# Binding an exposed helix of NusG

An exposed helix with a small nonpolar patch between charged side chains poses a chemical problem: a binder has to cover the patch while accommodating charges of both signs around it. The site here is such a surface on the transcription termination/antitermination protein NusG from Bradymonadales, and the binder is a 64-residue helical miniprotein. All structures and effects described are predictions from a structural model, plausible but untested by experiment.

Target sequence: MANEEEKRKEWFIVQTFSNYENKAKLALELRIEASERADDFEEIYIPTETVVEMKNGKRRERTEKFYKGYIFVKMFLDDETWHIVKDTPKVVGFVGGTQRRPMPVSEKEVKGIEEKIEEGTLRSETAYSFSQGDKVRITEGNFADFTGTIEEVNEEKEKLKVFVEIFGRPTSVEFDFDQVEETDE

Starting binder: SNSSFAENPEIIELLEELIDNMDEYSKEELEERMEEILKAARDLGSEAYERAKRILARVLRAAR

Folding the sequences together gives this model.
Amino acid sequence: MANEEEKRKEWFIVQTFSNYENKAKLALELRIEASERADDFEEIYIPTETVVEMKNGKRRERTEKFYKGYIFVKMFLDDETWHIVKDTPKVVGFVGGTQRRPMPVSEKEVKGIEEKIEEGTLRSETAYSFSQGDKVRITEGNFADFTGTIEEVNEEKEKLKVFVEIFGRPTSVEFDFDQVEETDE
Amino acid sequence: SNSSFAENPEIIELLEELIDNMDEYSKEELEERMEEILKAARDLGSEAYERAKRILARVLRAAR
């Protein structure tokens, strides 16, 4: 059975300057492209979460770095590829282990990060401050552009019960947080 | 291979400068810098030009 002549790519944590993760990724991609070692790099992953906020009655999405100052690089590590990463602008170095033998991160650990982001994004996407009695406008569905008053907020399920006047009748209707927006109306 | 692209450090330096300052450029300034880089890459050959285009597309998406 052939062994260890195959180049095994592993995930490594690479520290960057805070707020320079995207620039470091781009600069690393440039250096990889300019090198003869592009086949030894597979992926550069910046854990980010989507934060949804309501601003002036409009739904806005923005991204936040999940681990500020860190990126993940799937690569075959040797002296040359180590230097490609280390010499990249805005990169501090590899994390874990010794300077030349950083500790890799398993695929399971990386997938766990992705799962935490997905789970946390669902909970934190509602960077809303909904309260009982707030007026909201419905943004989707057959009730789009109707207004109502929040009756109940369930932050755990990210659900709202809203009194909406439908054909002159106040009706309690359940909505997801992303289906309404705050309004003065 | 990438010999023409790797053999011209000026393009690498221009790209690194663009990346480092991408948040500070207006949309028009960014486009001017990208055109400058593409012109330089075209002078090296079609392979270098296509590689520069791929990198710049990534920069453009990141600069939003």
């Amino acid at each position: 059975m052939a062994n260890e002549e195959e180049k095994r790519k592993e995930w490594f944590i690479v520290q960057t300057f805070s707020n320079y993760e995207n620039k470091a990724k781009l600069a690393l991609e440039l250096r990889i492209e300019a090198s003869e070692r592009a086949d030894d790099f597979e992926e550069i992953y910046i854990p980010t979460e989507t934060v949804v906020e309501m601003k002036n009655g409009k739904r806005r999405e923005r991204t936040e770095k999940f681990y500020k100052g860190y990126i993940f690089v799937k690569m075959f590590l040797d002296d040359e590829t180590w230097h490609i990463v280390k010499d990249t602008p805005k990169v501090v170095g590899f994390v874990g282990g010794t300077q030349r033998r950083p500790m890799p991160v398993s695929e399971k650990e990386v997938k766990g990060i992705e799962e935490k982001i997905e789970e946390g994004t669902l909970r934190s996407e509602t960077a809303y401050s909904f309260s009982q009695g707030d007026k909201v406008r419905i943004t989707e569905g057959n009730f789009a552009d109707f207004t109502g008053t929040i009756e109940e907020v369930n932050e755990e399920k990210e659900k709202l019960k809203v009194f909406v006047e439908i054909f002159g009748r106040p009706t309690s209707v359940e909505f997801d947080f992303d289906q309404v927006e705050e309004t003065d109306e | 291979s990438n010999s023409s692209f790797a053999e011209n450090p000026e393009i690498i330096e221009l790209l690194e400068e663009l990346i480092d300052n991408m948040d500070e450029y207006s949309k028009e300034e960014l486009e001017e810098r990208m055109e400058e880089i593409l012109k330089a890459a075209r002078d090296l050959g079609s392979e270098a030009y296509e590689r520069a285009k791929r990198i710049l597309a990534r920069v453009l998406r990141a600069a939003r």

The target's L26, L30 and A34 form the patch, bordered by its basic K23 and K90 and acidic E29 and E33. The binder meets them with helices 1, 2 and 4. Every swap is in the binder, and each mutant is built on and compared with the baseline, the best design so far.

## Helix 2 and the target's lysines

The first mutant combines N2S, in a loop with no steady target contact, and D23A, at an aspartate that forms a salt bridge with target K23. The modelled interface deteriorates sharply. No reliable pose emerges; losing the charge pair is a plausible cause, though the swaps are not separated.

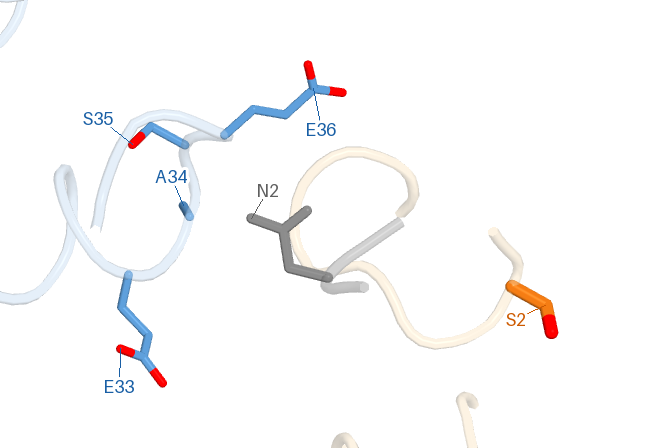
N2S laid onto the starting pose near target E33, A34, S35 and E36, with the old side chain gray, the new one orange and target residues blue. In every panel, a dashed line is a polar contact in that particular model; the discussion ignores those that don't recur across predictions.

D20E lengthens a helix 2 acid that has a backbone hydrogen bond with target K23 and a salt bridge with target K90. The mutant scores level with the baseline and is not kept. Both contacts persist, probably because a flexible lysine can meet a carboxylate at either length.

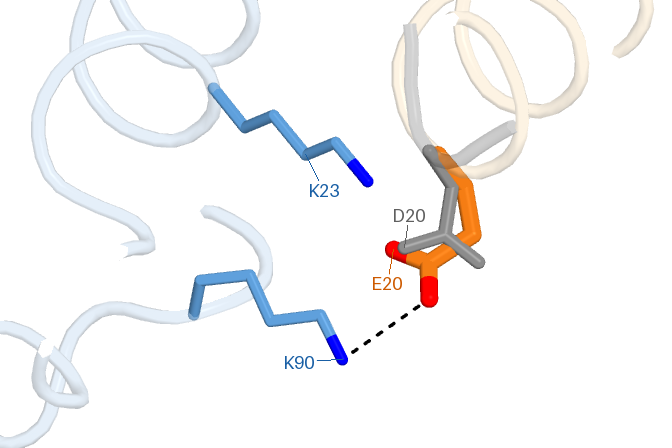
D20E with target K23 and K90.

I12V and I19L alter two helix 2 isoleucines, the first resting on target L30 and the second on target K23 and L26. This pair scores far below the baseline. The model cannot place the binder with confidence, which suggests that side-chain shape matters at one or both positions.

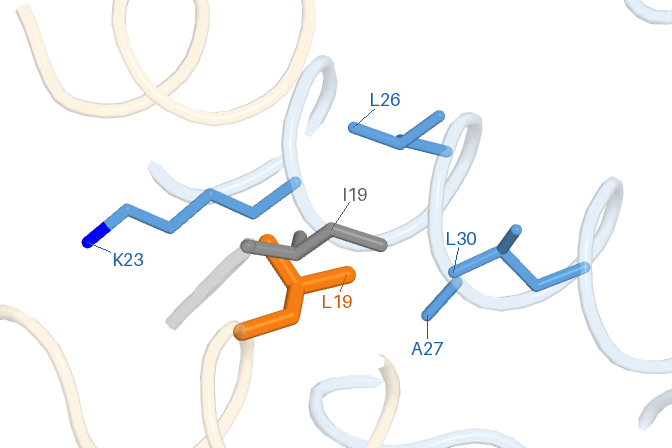
I19L with target K23, L26, A27 and L30.

D20T puts a neutral, branched residue in place of the acid paired with target K90. The modelled interface deteriorates. The pose becomes uncertain, perhaps because threonine has no charge to offer the lysine.

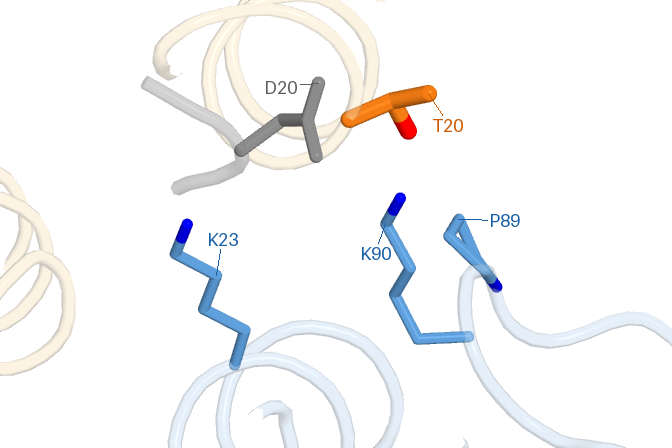
D20T with target K23, P89 and K90.

## The leucine patch and its borders

I12V returns, trimming the side chain on target L30, now alongside R54A, which removes a helix 4 salt bridge to target E33. The modelled interface holds steady, and the baseline stays. V12 still touches L30, while A54 makes no lasting contact. That bridge appears dispensable here, and I19L becomes the likelier cause of the earlier setback with I12V.

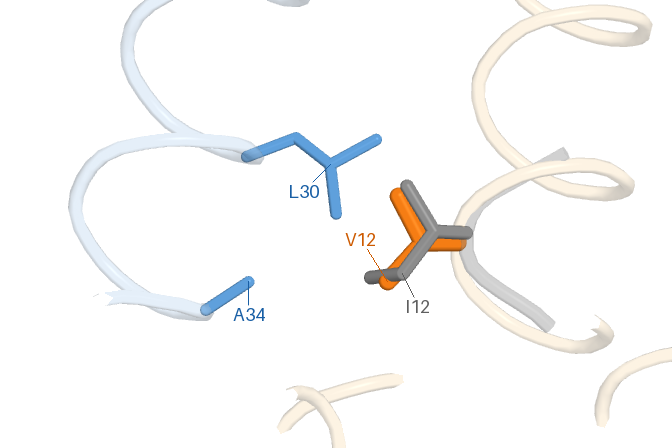
I12V with target L30 and A34.

D23E extends the acid paired with target K23, and V59A shrinks a helix 4 valine lying against target L26. Together they score below the baseline. With no dependable pose to inspect, either altered reach to the lysine or thinner cover over the leucine could be responsible.

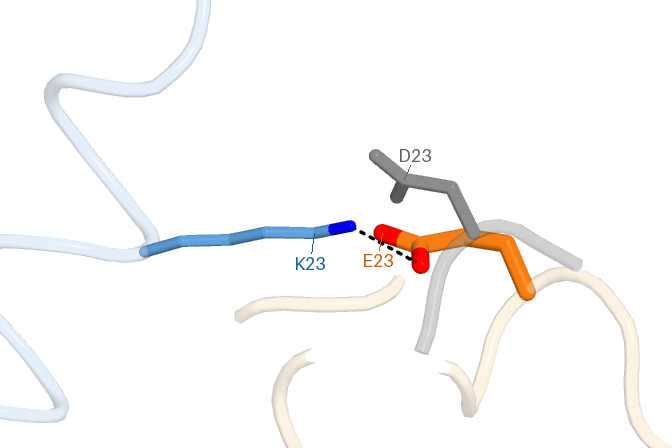
D23E with target K23.

D20G removes the side chain that reaches target K90. The result falls below the baseline. Again the pose is uncertain; glycine lacks the charge, as threonine does, and may also loosen helix 2.

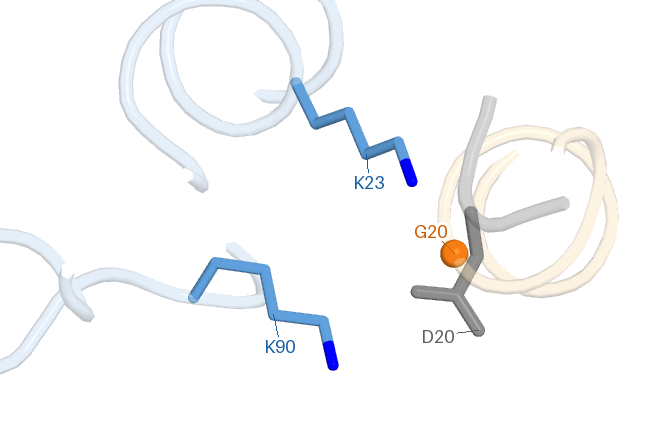
D20G with target K23 and K90.

## The acidic edge and the binder's scaffold

E13R reverses a helix 2 charge that has no steady target contact, while R58K changes a helix 4 residue that lies against target E29 and forms a salt bridge with it. The modelled interface improves, and both swaps enter the baseline. K58 keeps both interactions and R13 gains none, so the contacts do not explain the gain or assign it to either swap.

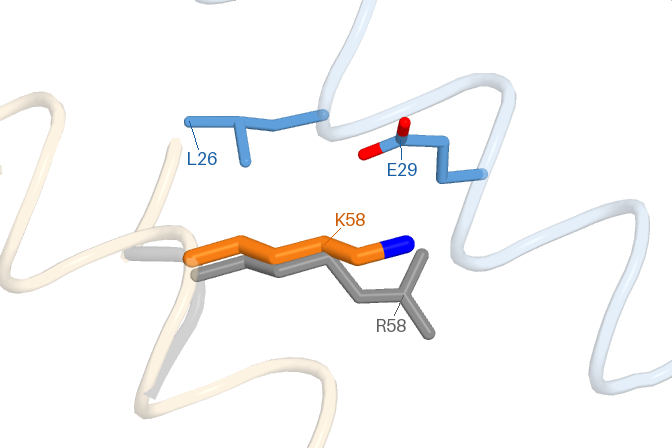
R58K with target L26 and E29.

R54F replaces the arginine bridging to target E33 with an aromatic ring. This mutant scores below the baseline. F54 rests against E33 without pairing with its charge. Since alanine is tolerated here in an earlier double mutant, the likelier problem is a bulky nonpolar group beside the carboxylate.

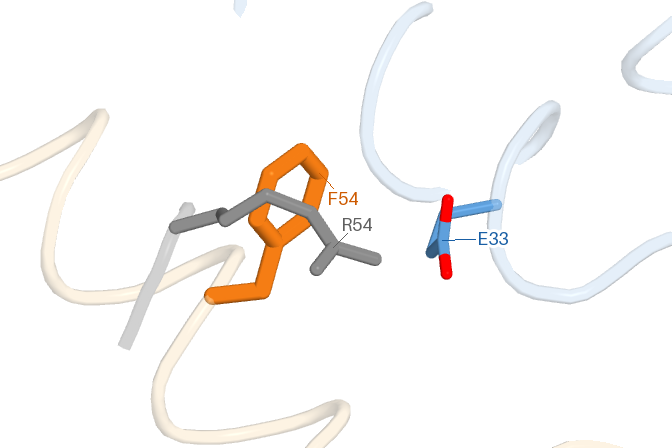
R54F with target E33.

M34S changes a helix 3 methionine that makes no steady contact with the target. It scores above the baseline and is carried forward. The serine makes no contact either, so any benefit is presumably indirect, perhaps through how the binder's helices sit together.

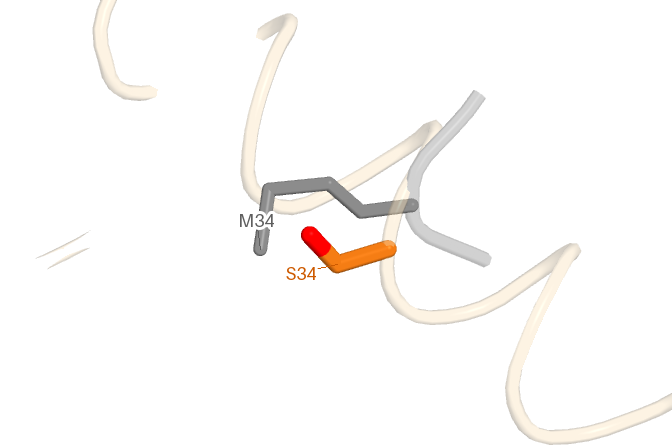
M34S, with no target residue close enough to be drawn.

## Helix 2 along the target helix

D20E, at the acid contacting target K23 and K90, is now paired with M22Y, at a methionine that in this baseline touches target L26. The modelled interface improves, and both swaps are kept. E20 preserves its contacts, and Y22 lies against both K23 and L26. Binder I19 also reaches target A27, while binder E16 loses its packing on target L30 and its salt bridge to target R31. D20E alone is neutral on the starting design, which points to the tyrosine, whose ring may cover the leucine and the lysine's aliphatic stem more fully.

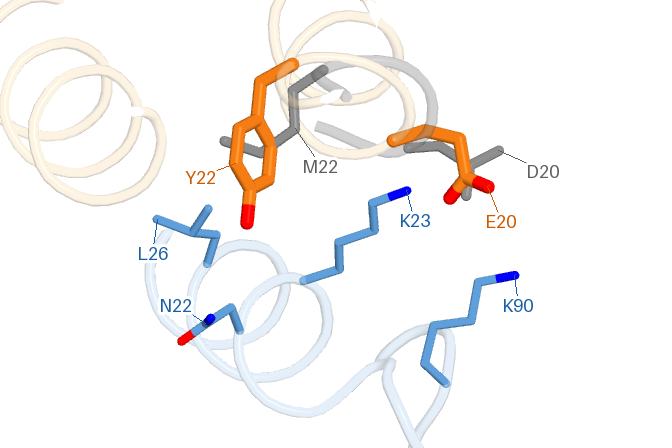
D20E and M22Y with target N22, K23, L26 and K90.

L15H changes a leucine packed on target L30, and E16L changes a glutamate that now only grazes it. The pair scores below the baseline. Both new side chains touch L30, so contact alone is not enough. A polar histidine may suit this nonpolar spot poorly, though E16L could also contribute.

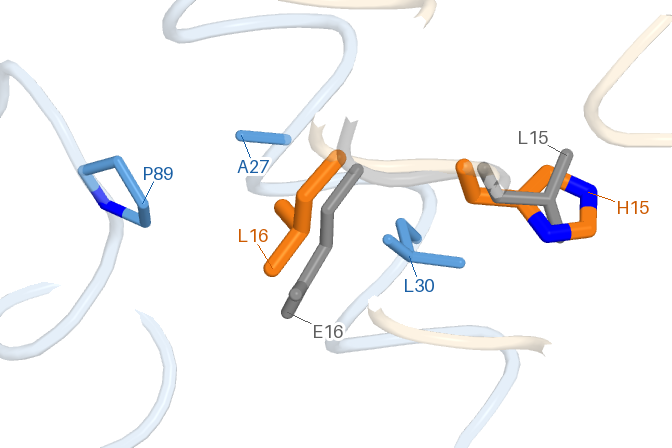
E16L and L15H with target A27, L30 and P89.

## Around the target's E33

F5Y adds a hydroxyl to the helix 1 ring covering target L30, E33 and A34, while I55N makes polar a helix 4 residue packed on target E29, L30 and E33. The modelled interface deteriorates. Y5 retains only L30, and N55 trades its packing for a hydrogen bond to E33. Binder E16 gains contacts with target R31 and P89, but binder I19 leaves target L30, Y22 leaves target L26, and R51 loses its hydrogen bond to the E33 backbone. The added polarity seems to shift the binder at the expense of nonpolar packing, though neither swap is tested alone.

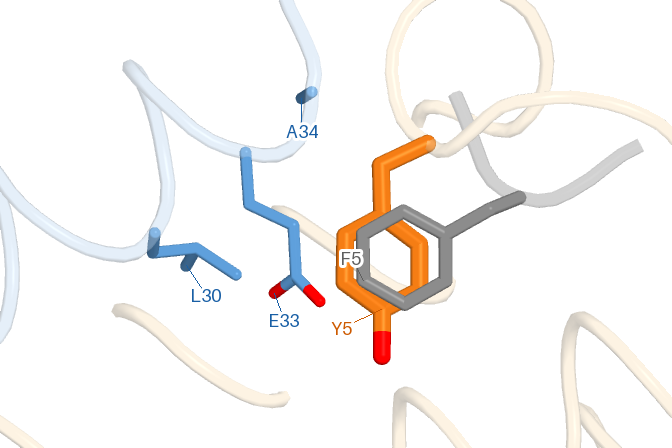
F5Y with target L30, E33 and A34.

S3D adds a charge at a helix 1 serine with no steady target contact. The modelled interface is essentially unchanged, and the swap is dropped. D3 only brushes target E33, probably too lightly for the like charges to matter.

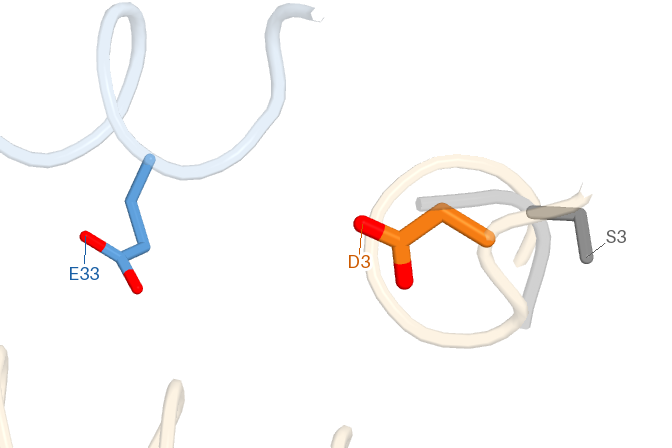
S3D with target E33.

## The charged contacts on either side

E20Y puts a ring in place of the acid that contacts target K23 and K90. The mutant scores far below the baseline. The tyrosine touches target Y20, K23, A27, P89 and K90, keeps the backbone hydrogen bond with K23 and adds one to the backbone of P89, but the salt bridge is gone. Binder E16 picks up target L30, R31 and P89, while binder Y22 loses target L26, and binder I55 and K58 no longer pack on target E29. The bulk probably tilts the binder, and the results with threonine and glycine also suggest that this position needs a negative charge.

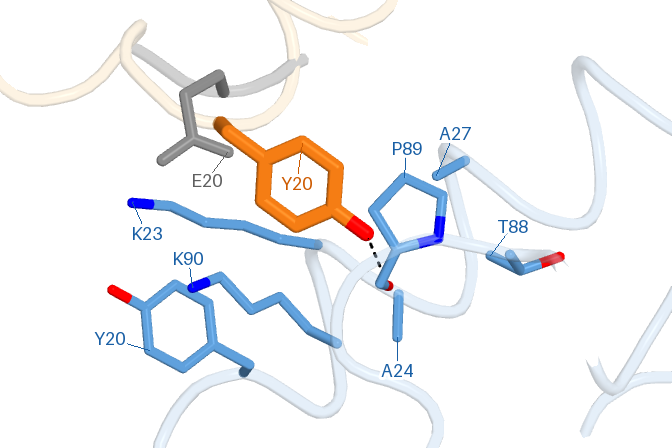
E20Y with target Y20, K23, A24, A27, T88, P89 and K90.

D23E and R54K conserve charge at the salt bridges to target K23 and E33, respectively. The mutant scores about even with the baseline and is not adopted. Both bridges survive. This makes V59A the more likely source of the earlier loss with D23E, although the baseline has changed since.

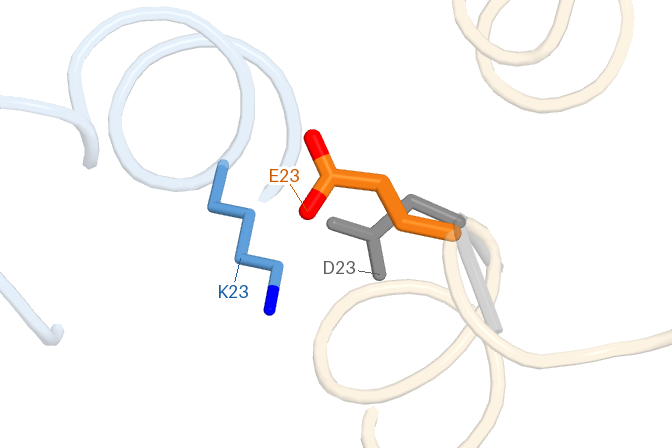
D23E with target K23.

F5M replaces the ring over target L30, E33 and A34, and K58Y replaces the lysine paired with target E29. Here the modelled interface deteriorates. M5 touches only E33, and Y58 lies against E29 without a salt bridge. Reduced cover of the patch, the lost charge pair or both may account for it.

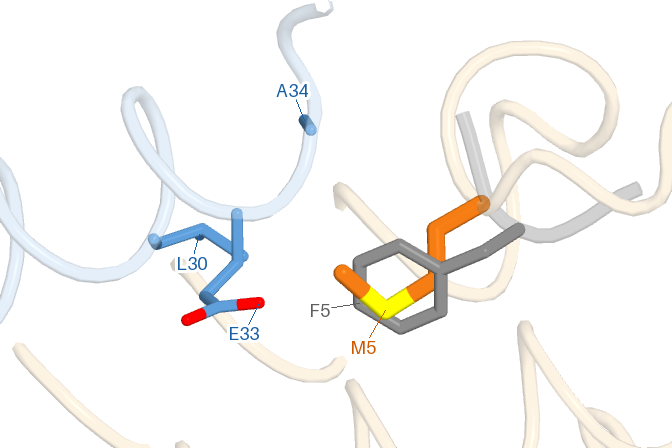
F5M with target L30, E33 and A34.

## What this site asks of a binder

The best design carries E13R, D20E, M22Y, M34S and R58K. It scores far above the starting binder, and its predicted interface is confident.

Final binder: SNSSFAENPEIIRLLEELIENYDEYSKEELEERSEEILKAARDLGSEAYERAKRILAKVLRAAR

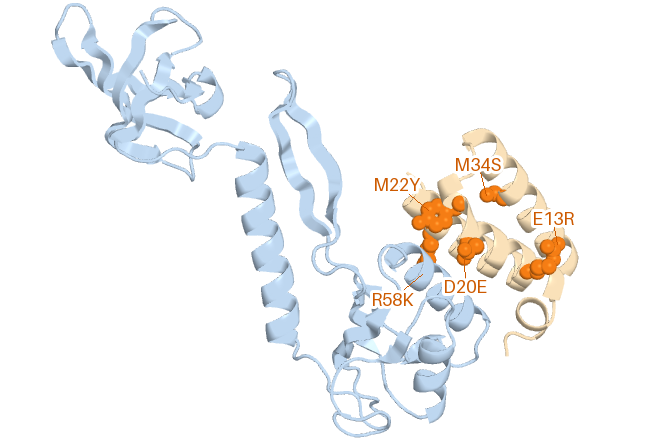
The final complex, with the target pale blue, the binder pale orange and side chains that differ from the start as orange spheres.

The predictions favor close-fitting nonpolar cover over the target's L26, L30 and A34, supplied by binder F5, A6, L15, I19, I55 and V59, with tyrosine at 22 spanning target K23 and L26. Most of the evidence for these positions comes from paired swaps, so their individual weights are uncertain.

Around the patch, the predictions favor complementary charges. The clearest case is an acid of either length at binder position 20, facing target K90. Less directly, they support an acid at 23 for target K23 and a base at 58 for target E29. Binder R51 hydrogen-bonds to the backbone of target E33 but is never varied, and the salt bridge from position 54 appears optional. Serine at binder position 34 helps without touching the target.

The changes to avoid are uncharged residues at 20, a bulky nonpolar ring at 54 and, more tentatively, polar, smaller or differently branched residues at 5, 15, 19, 55 and 59. On this surface, the predictions favor keeping the leucine patch covered and the lysines paired over simply adding contacts.